Changing a minibinder against a CopG family regulator

The target is a CopG family transcriptional regulator from Priestia.

Target sequence: MRTITFKSYTQYEEFMKRKFVYKANRKGIEGKELNKHLKNYEHHIQEVWIENEGDKAIEEQGFVTISFHRKRGKHFLKEEKGNLNHSIHVRLDKNTYESLLNFCSENKMDISQAIRFFIKNNTDKTS

Starting binder sequence: DNFYFHIVLDRENALGEDAEVNFVGEFDFDYRLVRQGWTFKNVLPSELPEVFAEIPEQIRELLYD

Predicted structure:
């Protein structure tokens, strides 16, 4: 587990932007293209802050602690299939979506975990 | 103002015991490590080189990756 403690939104935002800019520059992304990507990333920065109740945490205790998920390193991965490099987008009707949410709640899973579980259990010809 | 990192490594040691490393680092805005603190639970001496290589790698990832 990895966390960073920030004392203000400004400190948090600057950290997130510097990291984003550094990564973009390493990929040769700069100038107008960088600014376009950075504006989209600002929505993510704000969403993470709201999710962690940053304003409330700053007001009540003077800091907020935010968890940062590690990209998988082989030193601490126990699963050989740790790379999630593909995504899908699906639309579900109301009844199907509610059934999925109920399954997730009953089995202590998020939606992505449940979908992977269904796929493995219904398509794995060797297990 | 400086910011603080907390990294927790969880692993099983060579004796089958649950081992834990807690790292806390204080970094300035130039990403220089100003102060650090370590705690170790059930980490064998022979395992320390791997831990001391892992923590700097995770810090680099957190700052730049």
């Amino acid at each position: 587990m990895r966390t960073i403690t920030f004392k203000s939104y400004t400190q948090y935002e600057e950290f997130m932007k510097r990291k984003f800019v550094y990564k973009a520059n390493r990929k040769g992304i700069e100038g107008k293209e960088l600014n376009k990507h950075l504006k989209n990333y600002e929505h993510h920065i704000q969403e993470v802050w709201i999710e962690n109740e940053g304003d409330k945490a700053i007001e009540e205790q003077g800091f907020v602690t935010i968890s940062f998920h590690r990209k998988r390193g082989k030193h601490f991965l126990k699963e050989e299939k740790g790379n999630l490099n593909h995504s899908i987008h699906v639309r579900l009707d109301k009844n199907t979506y509610e059934s999925l949410l109920n399954f997730c709640s009953e089995n202590k899973m998020d939606i992505s975990q449940a979908i992977r579980f269904f796929i493995k259990n219904n398509t794995d010809k060797t297990s | 103002d400086n910011f603080y990192f907390h990294i927790v490594l969880d692993r099983e040691n060579a004796l089958g015991e649950d081992a834990e490393v807690n790292f806390v680092g204080e970094f300035d805005f130039d990403y220089r490590l100003v102060r650090q603190g370590w705690t170790f639970k059930n980490v064998l001496p022979s395992e320390l080189p791997e831990v001391f290589a892992e923590i700097p790698e995770q810090i680099r990832e957190l700052l730049y990756d």

Every structure and outcome described here is a model's prediction, and none comes from an experiment.

Step 1. Does changing the binder's Arg11 to Ile strengthen binding to the target?

Result: No, predicted binding gets much weaker. Arg11, on the binder's first strand, makes no lasting contact with the target, yet with isoleucine the binder cannot be placed reliably. The contacts do not explain this loss. The starting design remains the template, the best design so far, on which each change is made.

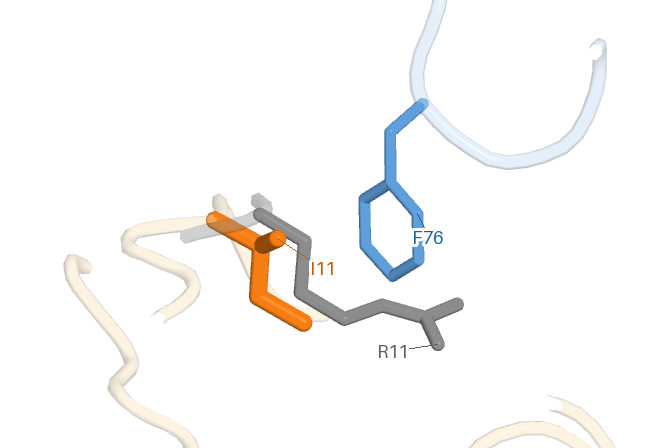
Arg11 to Ile is overlaid on the template's pose near target Phe76, with the old side chain gray, the new one orange and the target blue. The close-ups each come from a single predicted structure, whose polar contacts are dashed; the text goes by what most predictions agree on, which may be fewer bonds.

Step 2. Would the Ile7 to Tyr variant be a stronger or a weaker candidate?

Result: Weaker, the prediction suggests. Ile7, also on the first strand, rests against target Arg2. Tyrosine leaves the binder's position uncertain, perhaps because its larger ring fits poorly there. Ile7 stays.

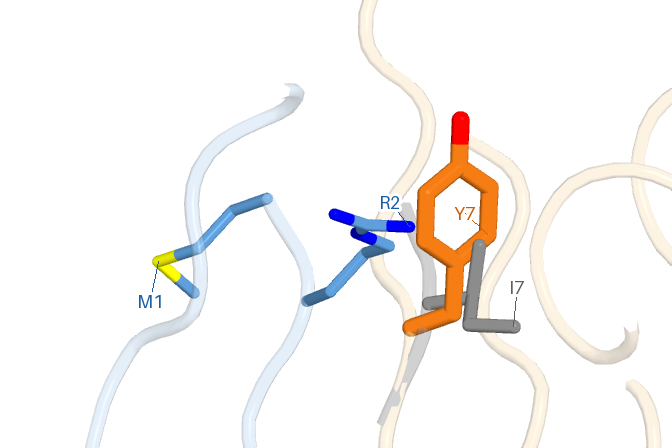
Ile7 to Tyr is shown with target Met1 and Arg2.

Step 3. What happens to binding if we go with Phe29 to Ser?

Result: It is predicted to improve. Phe29 sits in a loop and hydrogen-bonds to target Arg18 through its backbone, whereas serine has no persistent contact. The gain therefore has no evident source at the interface, though the ring appears dispensable. Ser29 enters the template.

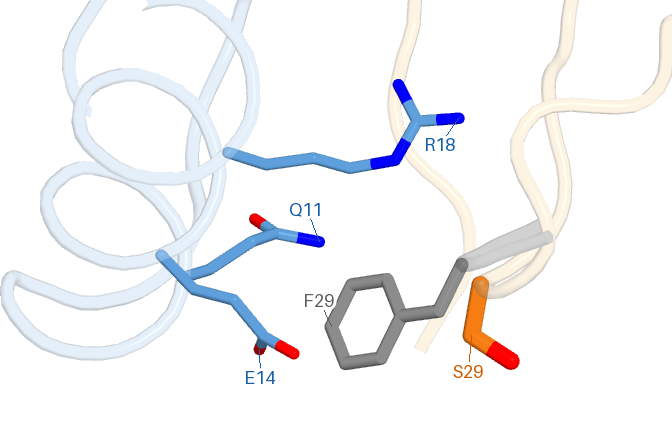
Phe29 to Ser is shown with target Gln11, Glu14 and Arg18.

Step 4. Does Arg11 to Val compromise recognition of the target?

Result: Yes, modelled recognition is badly compromised. In this template Arg11 just grazes target Phe76 and Leu77, and with valine no dependable complex emerges. Valine and isoleucine both branch next to the backbone and have less reach than arginine, a shape that may not suit this site. We keep the template.

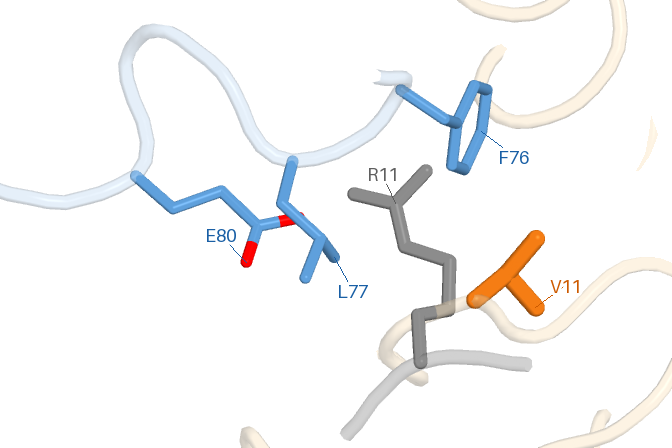
Arg11 to Val is overlaid on the template's pose beside target Phe76, Leu77 and Glu80.

Step 5. Could you say whether Tyr31 to Phe is a favourable change?

Result: It is predicted to be unfavourable. Either ring at this loop position lies against target Phe15 and Arg18. Elsewhere, binder Ser29 gains a backbone hydrogen bond to target Arg18, while binder Glu61 loses one to target Lys19. The hydroxyl seems useful, although no contact of its own shows why. Tyr31 stays.

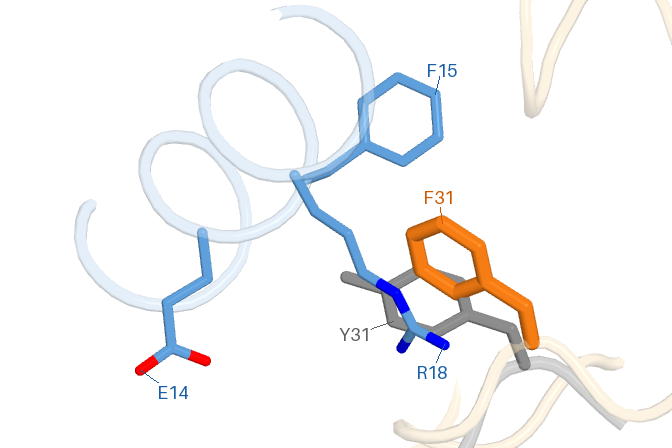
Tyr31 to Phe is shown with target Glu14, Phe15 and Arg18.

Step 6. Does Tyr64 to Met strengthen binding?

Result: No, computed binding gets far weaker. Tyr64, at the end of the binder's helix, leans on target Tyr22 and makes a backbone hydrogen bond to target Arg26. With methionine the binder finds no clear placement. A flexible chain is probably a poor substitute where two aromatic rings meet, and the change is dropped.

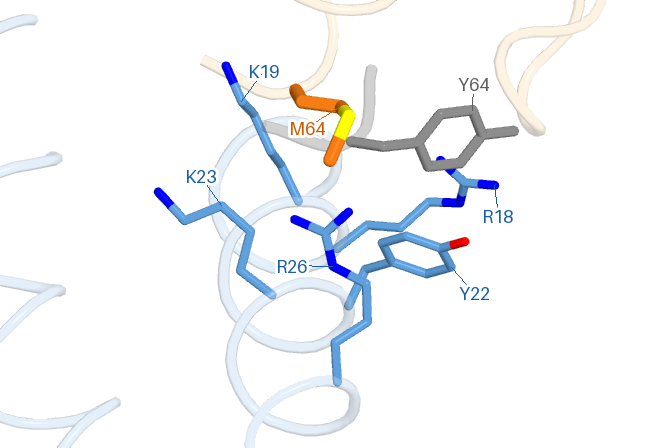
Tyr64 to Met is overlaid on the template's pose among target Arg18, Lys19, Tyr22, Lys23 and Arg26.

Step 7. Would Tyr31 to Gly make a stronger or a weaker candidate?

Result: Much weaker, by prediction. Glycine removes the side chain that covers target Phe15 and Arg18, and the complex becomes uncertain. Lost packing and a floppier loop could both contribute. The template stands.

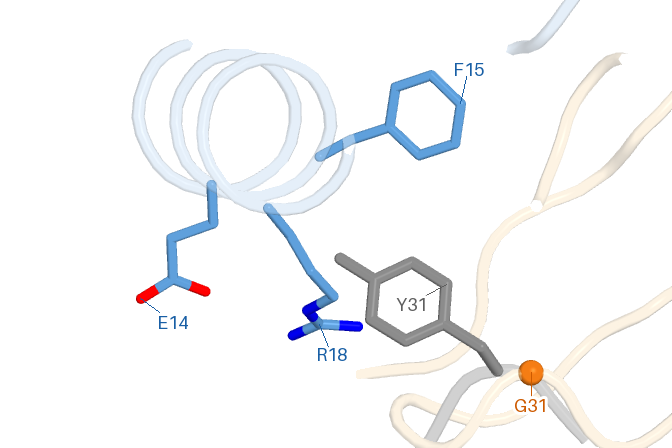
Tyr31 to Gly is shown with target Glu14, Phe15 and Arg18.

Step 8. What happens if we combine Arg11 to Val with Gln58 to Asp?

Result: Predicted binding gets far weaker. In the template, Arg11 brushes target Phe76 and Leu77, and Gln58 on the helix lies against target Arg2 and Arg70. The variant has no trustworthy binding position. Aspartate might seem a good partner for arginines, but valine alone is already very damaging, so we cannot judge it separately. Neither change is kept.

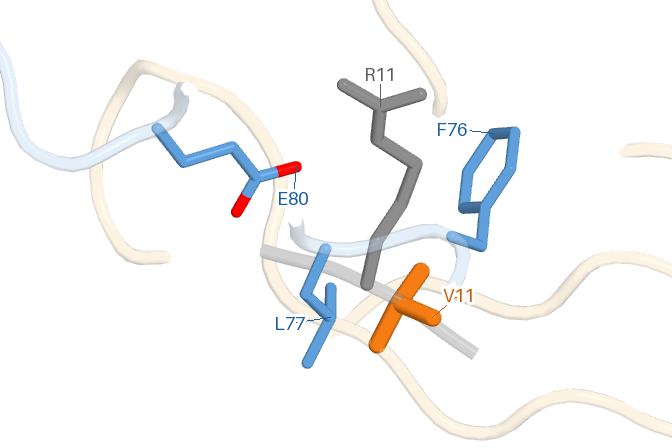
Arg11 to Val is overlaid on the template's pose near target Phe76, Leu77 and Glu80.

Step 9. Does Glu61 to Ile compromise recognition?

Result: Yes, predicted recognition suffers severely. From the helix, Glu61 forms salt bridges with target Arg2 and Arg70. Uncharged isoleucine keeps only the backbone hydrogen bond to target Lys19. The binder also shifts, so that its Glu54 and Gln58 lose their salt bridge and packing, respectively, with target Arg70. Binder Leu62 gains contact with target Ile4, and binder Arg60 escapes the like charge of target Lys74, but these do not compensate. The negative charge likely helps anchor the helix, and Glu61 stays.

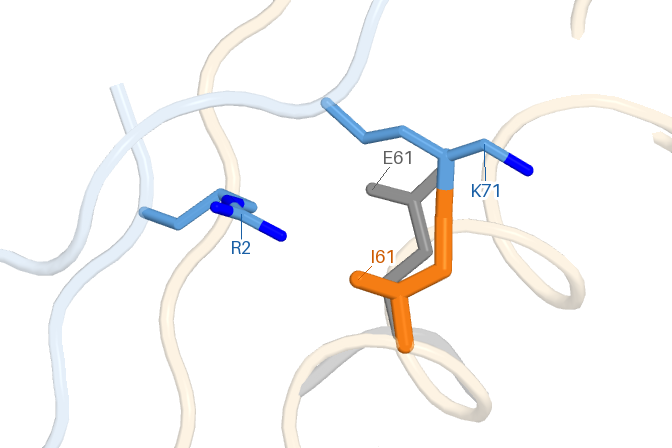
Glu61 to Ile is shown near target Arg2 and Lys71, with the template overlaid on the variant's pose.

Step 10. Would you call Arg11 to Phe, together with Glu50 to Ala, favourable for binding?

Result: Yes, the pair is predicted to be favourable. Where Arg11 only skims target Phe76 and Leu77, phenylalanine packs against both. On the helix, Glu50 has no regular partner, but Ala50 meets target Phe76, as the binder's Val51 now does too. Binder Arg60 also no longer sits near the positive target Arg26 and Lys74. Nonpolar side chains appear to close around a hydrophobic patch, though neither change can take the credit alone. Both join the template.

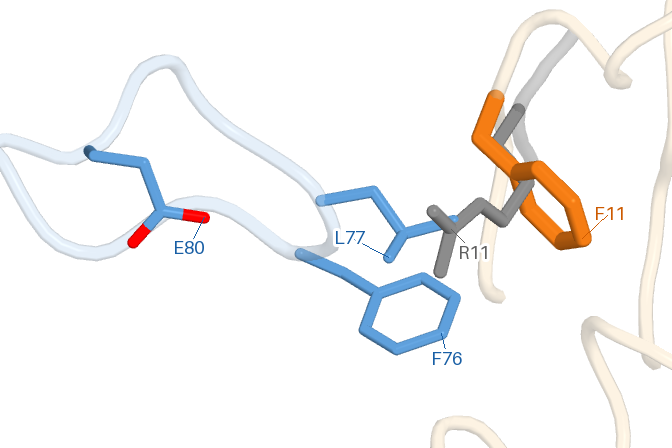
Arg11 to Phe is shown with target Phe76, Leu77 and Glu80.

Step 11. Do His6 to Asp and Val51 to Trp together strengthen binding?

Result: No, binding is expected to be far weaker. His6 pairs with target Thr3 backbone to backbone, as neighbouring strands do, and Val51 touches target Phe76. The variant cannot be positioned with confidence. Aspartate tends to disfavour strands, and tryptophan may crowd the patch, so either could be responsible. Both are discarded.

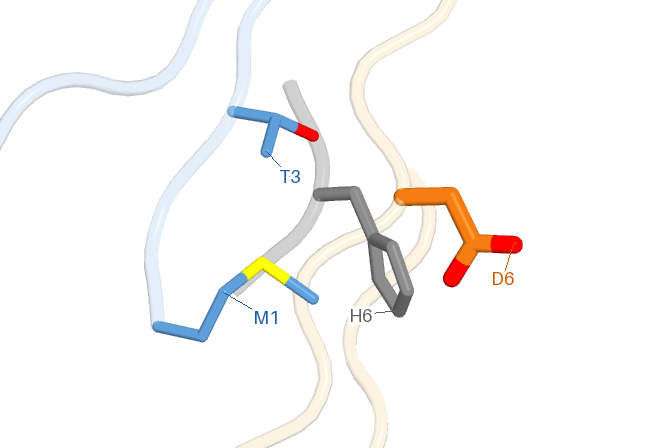
His6 to Asp is overlaid on the template's pose beside target Met1 and Thr3.

Step 12. Would Glu54 to Leu plus Glu61 to Asp give a stronger or a weaker candidate?

Result: Far weaker, as modelled. On the helix, Glu54 forms a salt bridge with target Arg70 and contacts target Phe76, while Glu61 now bridges to target Arg2, Arg70 and Lys74. After the changes, no convincing complex appears. Leucine removes one charge and aspartate shortens the reach of the other, which plausibly unravels this network, although their shares are unknown. Both glutamates stay.

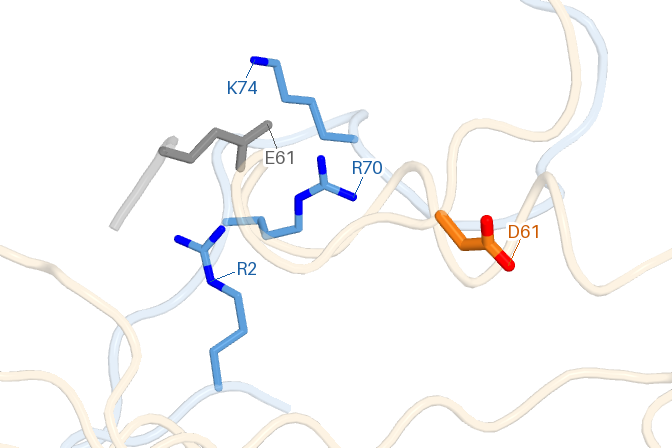
Glu61 to Asp is overlaid on the template's pose near target Arg2, Arg70 and Lys74.

Step 13. What happens if we try Tyr31 to Gly on the present template?

Result: Predicted binding again gets much weaker. Without the ring against target Phe15 and Arg18, the binder's placement is unresolved. The added packing around target Phe76 apparently cannot replace this contact, and Tyr31 is retained.

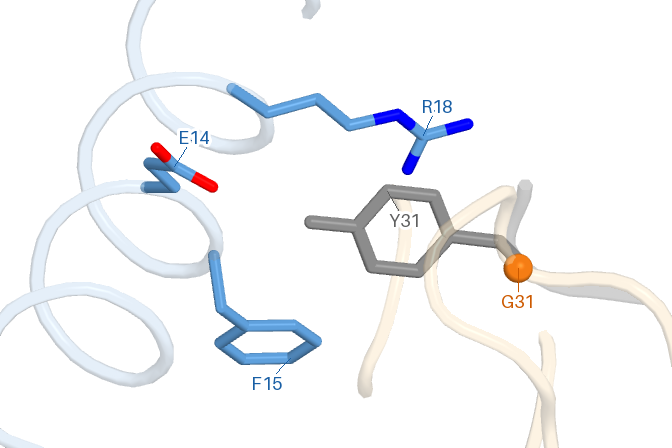
Tyr31 to Gly is overlaid on the template's pose beside target Glu14, Phe15 and Arg18.

Step 14. Does Phe3 to Tyr compromise recognition?

Result: No, predicted recognition improves. Phe3, early in the first strand, contacts target Ile4, Gln11 and Phe15. Tyrosine keeps the last two and trades target Ile4 for target Phe6. Meanwhile, binder Asp1 and Glu61 lose backbone hydrogen bonds to target Gln11 and Lys19, respectively, and binder Phe5 loses touch with target Phe15. A ring with a polar tip may sit better in these partly polar surroundings, but the contacts do not settle it. Tyr3 goes into the template.

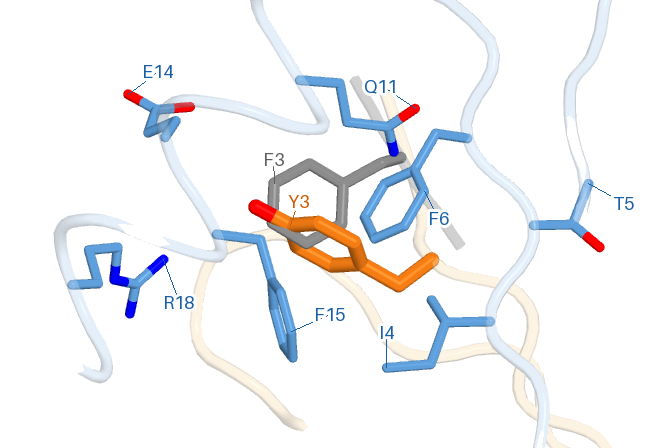
Phe3 to Tyr is shown with target Ile4, Thr5, Phe6, Gln11, Glu14, Phe15 and Arg18.

Step 15. Could you say whether Phe5 to Ile is favourable?

Result: It is about neutral for predicted binding. Phe5, on the first strand, presses against target Ile4, whereas isoleucine only just reaches target Thr3 and Ile4. New contacts may make up the difference: binder Tyr3 and Leu62 meet target Ile4, and binder Ile7 meets target Arg2. The template keeps Phe5.

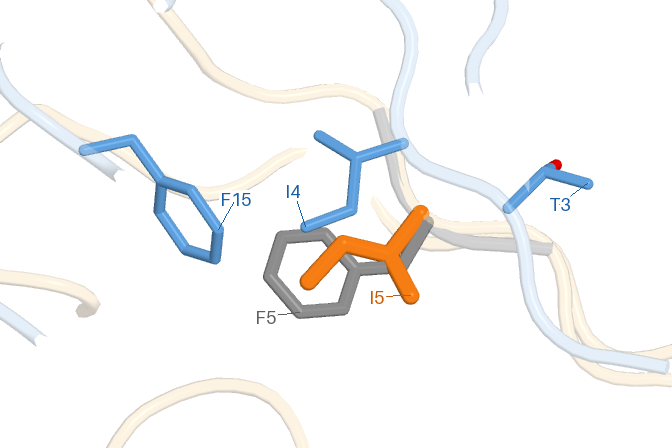
Phe5 to Ile is shown with target Thr3, Ile4 and Phe15.

Step 16. Does Gln58 to Arg strengthen binding?

Result: No, computed binding gets weaker. Gln58 rests against target Arg2 and Arg70. Arginine keeps only the latter contact and brings a positive charge close to it. Repulsion probably outweighs the new packing of binder His6 with target Met1 and binder Leu62 with target Ile4. Gln58 stays.

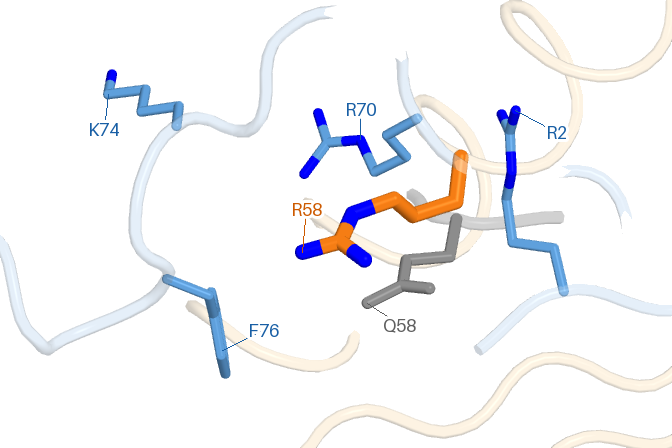
Gln58 to Arg is shown with target Arg2, Arg70, Lys74 and Phe76.

The best design overall is the template from step 14, predicted to be a far better candidate than the start. It carries Phe3 to Tyr, Arg11 to Phe, Phe29 to Ser and Glu50 to Ala.

Final binder sequence: DNYYFHIVLDFENALGEDAEVNFVGEFDSDYRLVRQGWTFKNVLPSELPAVFAEIPEQIRELLYD

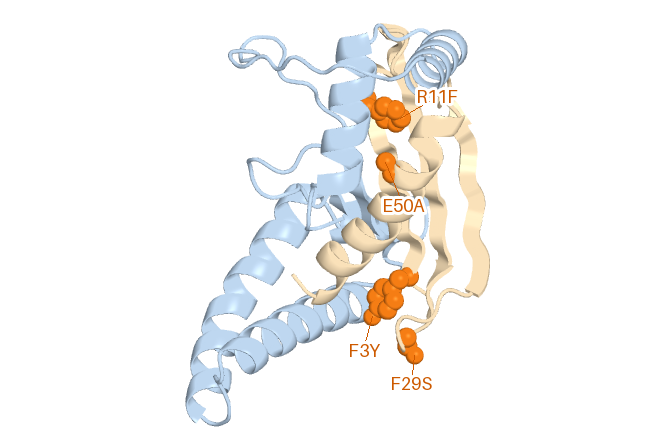
The final complex shows the target in pale blue and the binder in pale orange, with side chains that differ from the start as orange spheres.

What, then, does this target want? The predictions favour a binder strand whose Tyr4, His6 and Val8 pair through the backbone with target Thr5, Thr3 and Met1. They favour tyrosines at binder positions 3 and 31, around target Phe15, and at 64, against target Tyr22. Target Phe76 and Leu77 suit a nonpolar cover, supplied jointly by binder Phe11, Ala50 and Val51. The target's basic Arg2, Arg70 and Lys74 suit glutamates at binder positions 54 and 61, with neutral glutamine at 58. Binder position 29 does better with serine than phenylalanine, while position 5 accepts phenylalanine or isoleucine.

In the binder, the predictions disfavour valine or isoleucine at 11, tyrosine at 7, arginine at 58, loss of the charge at 61, loss of the ring at 64, and loss of the ring or even the hydroxyl at 31.